Minibinder variants against a halobacterial flagella cluster protein

The starting design was an 84-residue minibinder that sat against a flagella cluster protein from Halobacteria, pairing its strands with the target's. Every structure and outcome here comes from a computational prediction, not a measurement, and real binding may differ.

Target sequence: MDEDYDELVSYLTPREETESMKRYQNTTSIPCPVCDEPFADLVIVTGQSTSLELSEPLDICVSRTSEQKPMLFTHQ

Starting binder: GPAFQVRVDDPGDRAFPMRDRSGREHALAVPLVEGNAFVILRRGRRIDILLVPKTELVAYVRRMLESLDIDGREYLRAIRRMLQ

Binder R45, I47, I49 and L51 made backbone hydrogen bonds with target L54, L52, T50 and Q48, respectively, while binder R7 paired with target V62. From the binder's fourth strand, F38 rested on target P70 and I40 on target V62. Salt bridges joined binder D13 to target R64 and binder R45 to target E53. Each design below was made from the best so far, the parent sequence, and compared with it.

Changing A to Q at position 3 and E to D at position 34 left predicted binding about the same. Neither loop residue had a steady partner, and Q3 only grazed target P57 and D59. The parent sequence stayed.

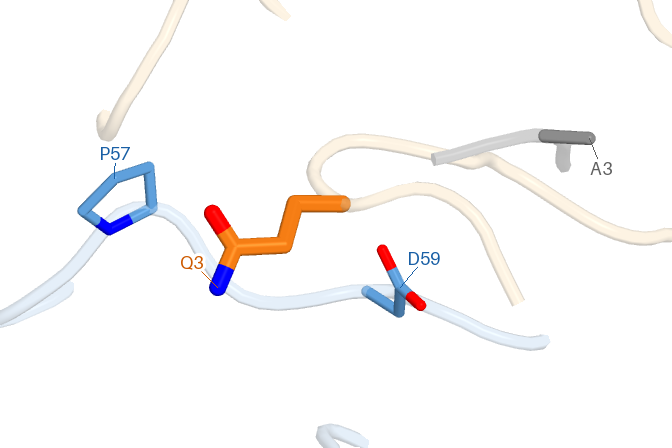
A to Q at position 3 near target P57 and D59, with the old side chain gray, the new one orange and target residues blue. Here and below, any dashes link polar atoms that lie close in one sampled model; some don't hold up in repeat predictions, and the text doesn't count them.

With R to T at position 7 and I to G at position 47, predicted affinity fell sharply. The model could not place this binder reliably. I47 had nestled among target L52, L54, I60 and L72, so glycine plausibly emptied a hydrophobic site, though losing R7 may also have mattered.

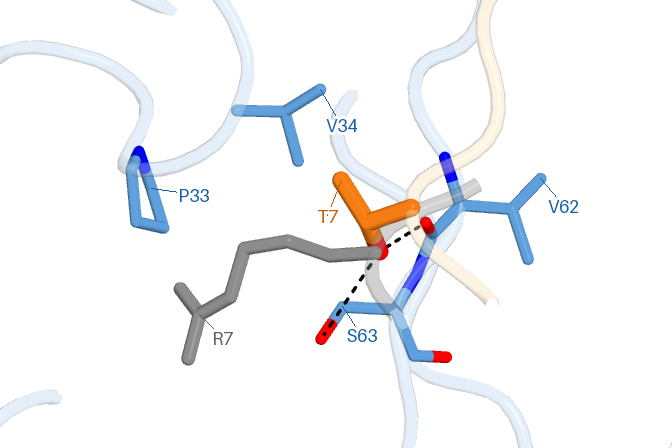
R to T at position 7, with target V34, V62 and S63.

The mutation I to Q at position 49 was predicted to be harmful. Glutamine kept the strand pairing and the contact with target V45, and hydrogen-bonded to the backbone of target Q48, but lost the packing against target T50 and L52. A polar amide probably suited this greasy patch less well.

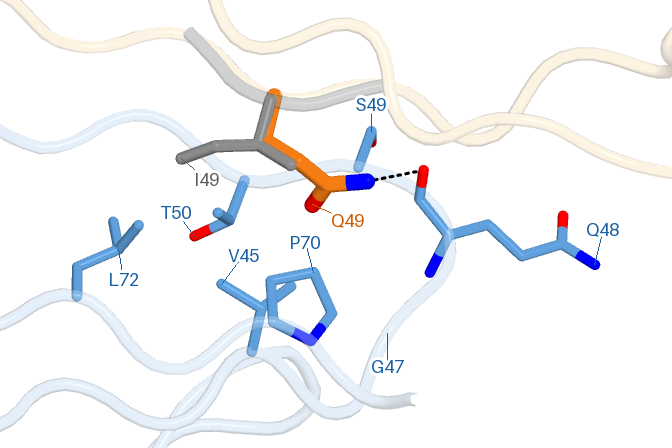
I to Q at position 49, with target V45, Q48 and T50.

Replacing F with W at position 4 was predicted to be harmless. The larger ring reached target P57, where phenylalanine had no steady contact, but this brought no advantage and was not kept.

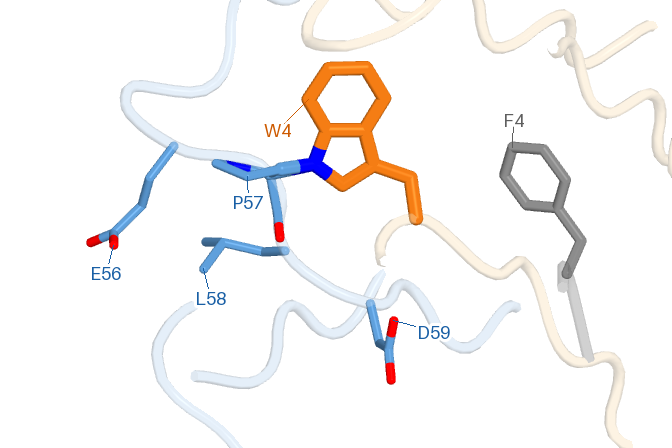
F to W at position 4, beside target P57.

F to W at position 38 came out ahead in the prediction. Phenylalanine had rested on target P70 alone; tryptophan also covered target V45, Q48 and K69 and hydrogen-bonded to the backbone of target Q68. Its broader ring and NH donor likely explained the gain. This design became the parent sequence.

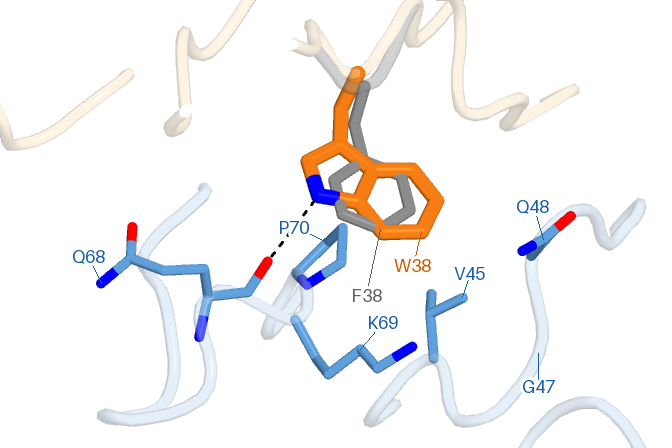
F to W at position 38, with target V45, Q48, Q68, K69 and P70.

Combining W to I at position 38 with R to Y at position 42 made predicted binding much weaker. I38 retained only target P70, while Y42 lay against target L54 and gave up arginine's hydrogen bonds to the backbone of target P57 and L58. Binder R45 also lost its salt bridge. Either mutation could have contributed.

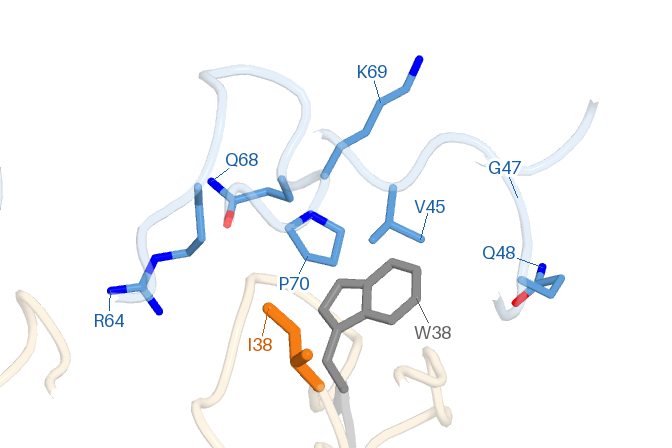
W to I at position 38, with target V45, Q48 and P70.

F to L at position 4 made no real difference to predicted affinity. Leucine leaned on target P57, whereas phenylalanine had brushed target D59 and I60. The parent sequence was retained.

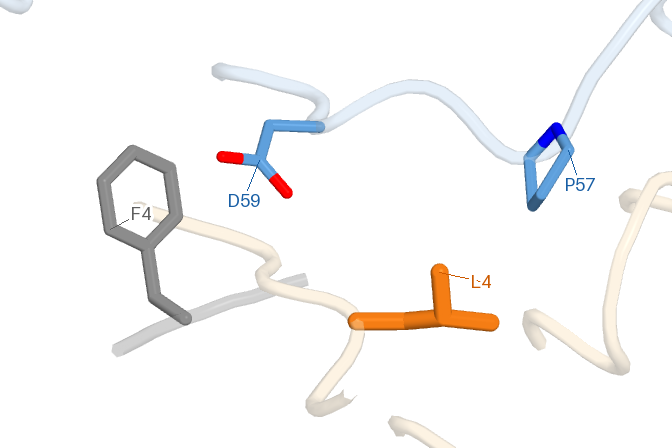
F to L at position 4, near target P57 and D59.

The design with L to F at position 32 and I to K at position 40 came out far behind in the prediction, with no trustworthy placement. L32 had bonded to target R64 through its backbone, and I40 had touched target V62. Burying lysine's charge there was a plausible cause, but the mutations were not separated.

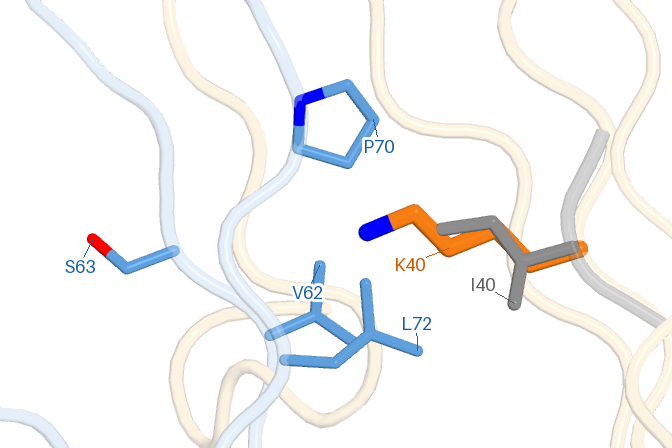
I to K at position 40, overlaid on the parent's pose, with target V62, P70 and L72.

After F to Y at position 4 and G to F at position 44, predicted binding held level. Both new rings settled on target P57, where the old residues had made only glancing target contacts. Extra packing there again seemed to add little, and neither was kept.

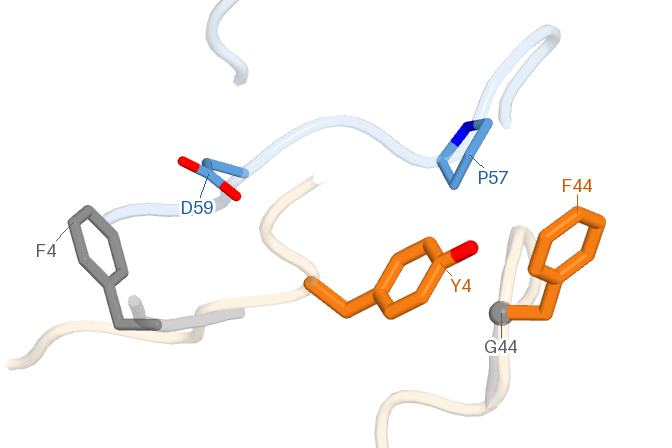
F to Y at position 4 and G to F at position 44, with target P57 and D59.

With R to Q at position 42 and I to V at position 47, predicted affinity rose. Q42 kept the hydrogen bond to the backbone of target L58 and traded target P57 for I60. V47 preserved the strand pairing and packing on target L52, L54 and I60, but no longer reached L72. These contacts did not clearly explain the gain. Both mutations entered the parent sequence.

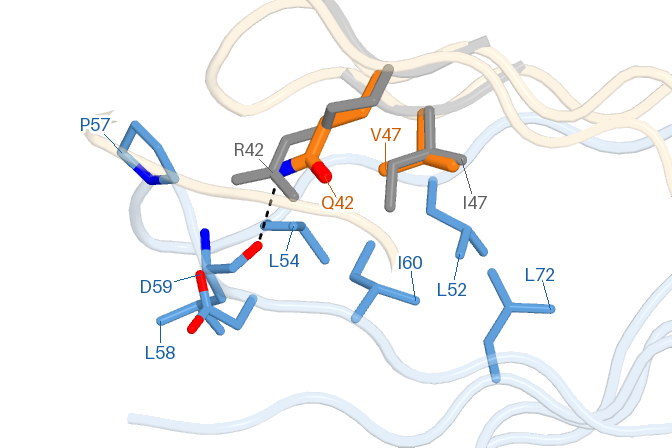
R to Q at position 42 and I to V at position 47, with target L52, L54, L58 and I60.

D to E at position 9, together with I to E at position 40, weakened predicted binding. E9 reproduced aspartate's contacts with target V34, V62 and S63, while E40 left target V62 for L72. Suspicion therefore fell on position 40, where a charge again faced hydrophobic neighbours.

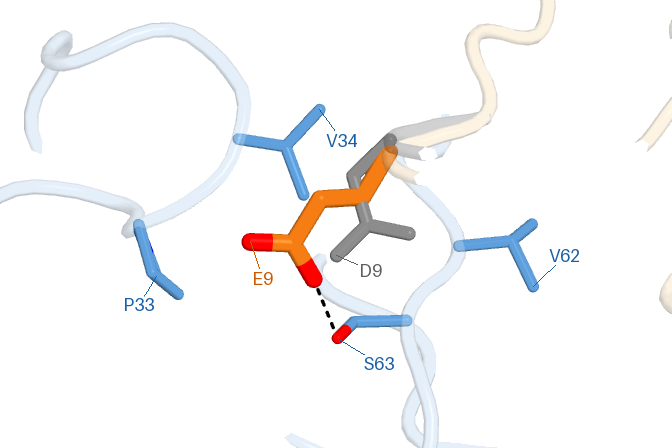
D to E at position 9, with target V34, V62 and S63.

Changing D to E at position 48 and I to V at position 49 was predicted to be neutral, leaving the parent sequence in place. E48 lost the hydrogen bond to target S51, and V49 lost target L52 while holding V45 and T50. Unlike glutamine, valine kept the site nonpolar, which may be why it was tolerated.

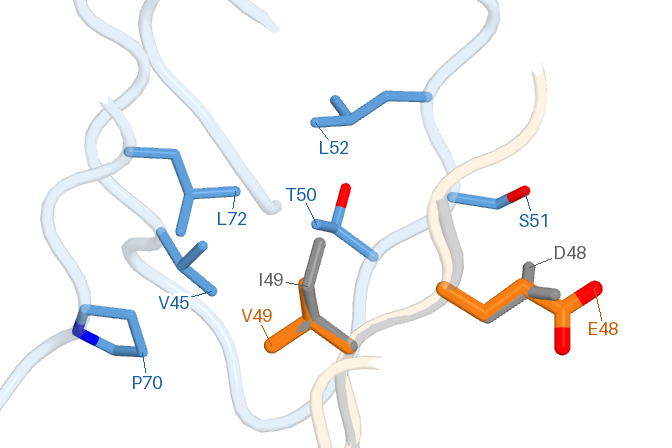
D to E at position 48 and I to V at position 49, with target V45, T50, S51 and L52.

V to I at position 6 and D to A at position 9 gave stronger predicted binding, and both were carried forward. I6, like valine, only skimmed target I60 and V62. A9 kept the packing on target V34 and S63 and the backbone pairing with target V62, but dropped the hydrogen bond to S63. Removing a charge beside a valine may have helped, though the contacts did not settle it.

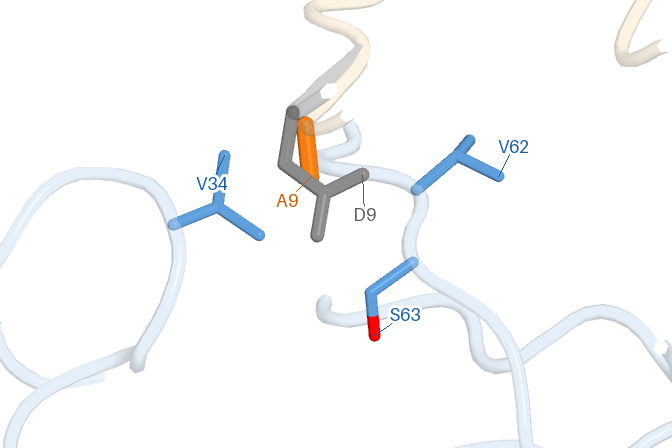
D to A at position 9, with target V34, V62 and S63.

The pair V to K at position 8 and W to L at position 38 was predicted to be very harmful. K8 pressed on target V34 and C35, where valine had hardly engaged, and the pairing of the binder's first strand shifted. L38 touched only target P70, as isoleucine had. Both the shift and the lost tryptophan contacts could have been costly.

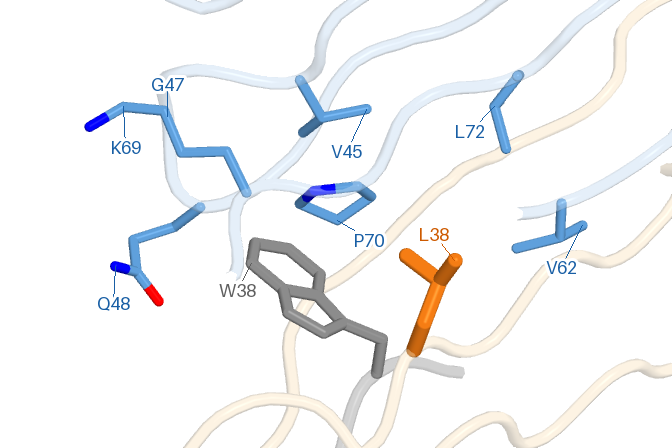
W to L at position 38, with target V45, Q48, K69 and P70.

F to Y at position 4 with I to V at position 49 came out even in the prediction and was not adopted. Y4 lay on target P57 as phenylalanine now did, and V49 again gave up target L52 without apparent cost.

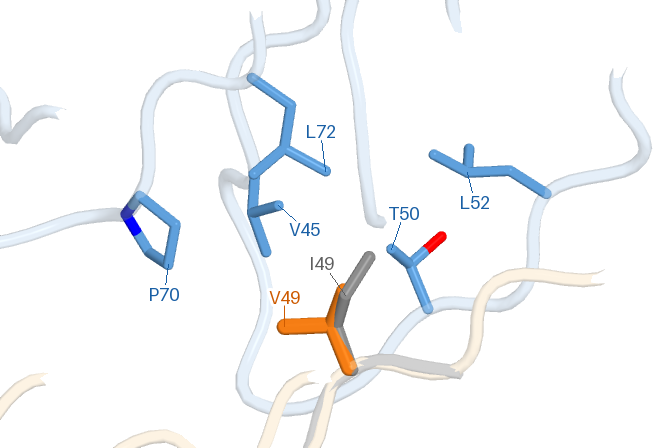
I to V at position 49, with target V45, T50 and L52.

With A to L at position 9 and D to G at position 10, predicted affinity was essentially unchanged. L9 matched alanine's contacts, while G10 lost a salt bridge to target R64, suggesting that this bridge was dispensable. The parent sequence stood.

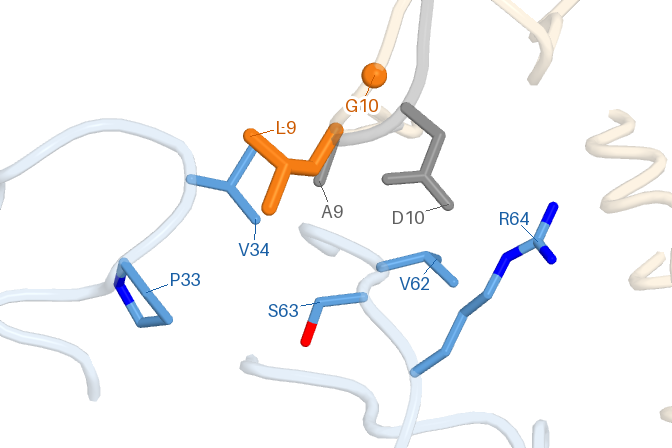
A to L at position 9 and D to G at position 10, with target V34, S63 and R64.

Q to H at position 42 and R to K at position 45 were together predicted to be harmless, and were not kept. H42 still bonded to the backbone of target L58. K45 retained the pairing with target L54 and packing on target E56 and P57, but lost the salt bridge to target E53. Binder R46 took up that bridge, perhaps compensating.

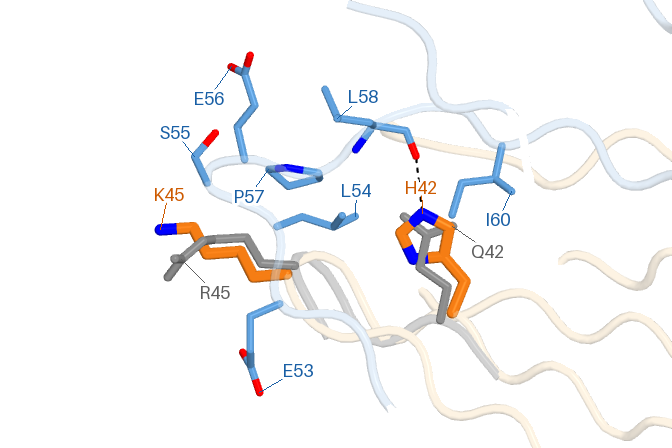
Q to H at position 42 and R to K at position 45, with target E53, L54, P57 and L58.

The best design overall differed from the start in carrying I6, A9, W38, Q42 and V47. It came out far ahead of the start in the prediction, with a confidently modelled interface.

Final binder: GPAFQIRVADPGDRAFPMRDRSGREHALAVPLVEGNAWVILQRGRRVDILLVPKTELVAYVRRMLESLDIDGREYLRAIRRMLQ

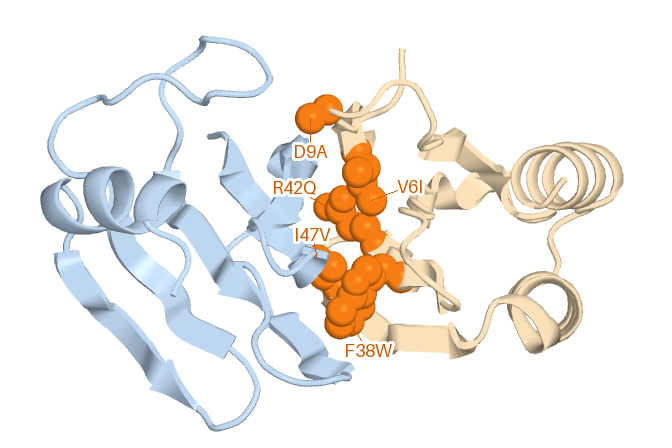
The final complex, with the target pale blue, the binder pale orange and side chains that differ from the start as orange spheres.

The predictions favored a binder that paired its backbone along target Q48 to L54 and I60 to V62, with nonpolar side chains covering the adjoining surface. The clearest preference was tryptophan at binder position 38, spanning target V45, Q48, K69 and P70 and bonding to the backbone of Q68. Isoleucine suited binder position 40, and isoleucine or valine suited 47 and 49. Glutamine or histidine served at binder position 42, bonding to target L58, and alanine or leucine served at 9, though these were only tested alongside other mutations.

Added packing on target P57 brought no predicted benefit, and individual salt bridges looked replaceable. The predictions argued against glutamine at binder position 49 and, on the less certain evidence of paired mutations, against a charge at 40, glycine at 47 or a smaller aliphatic side chain at 38.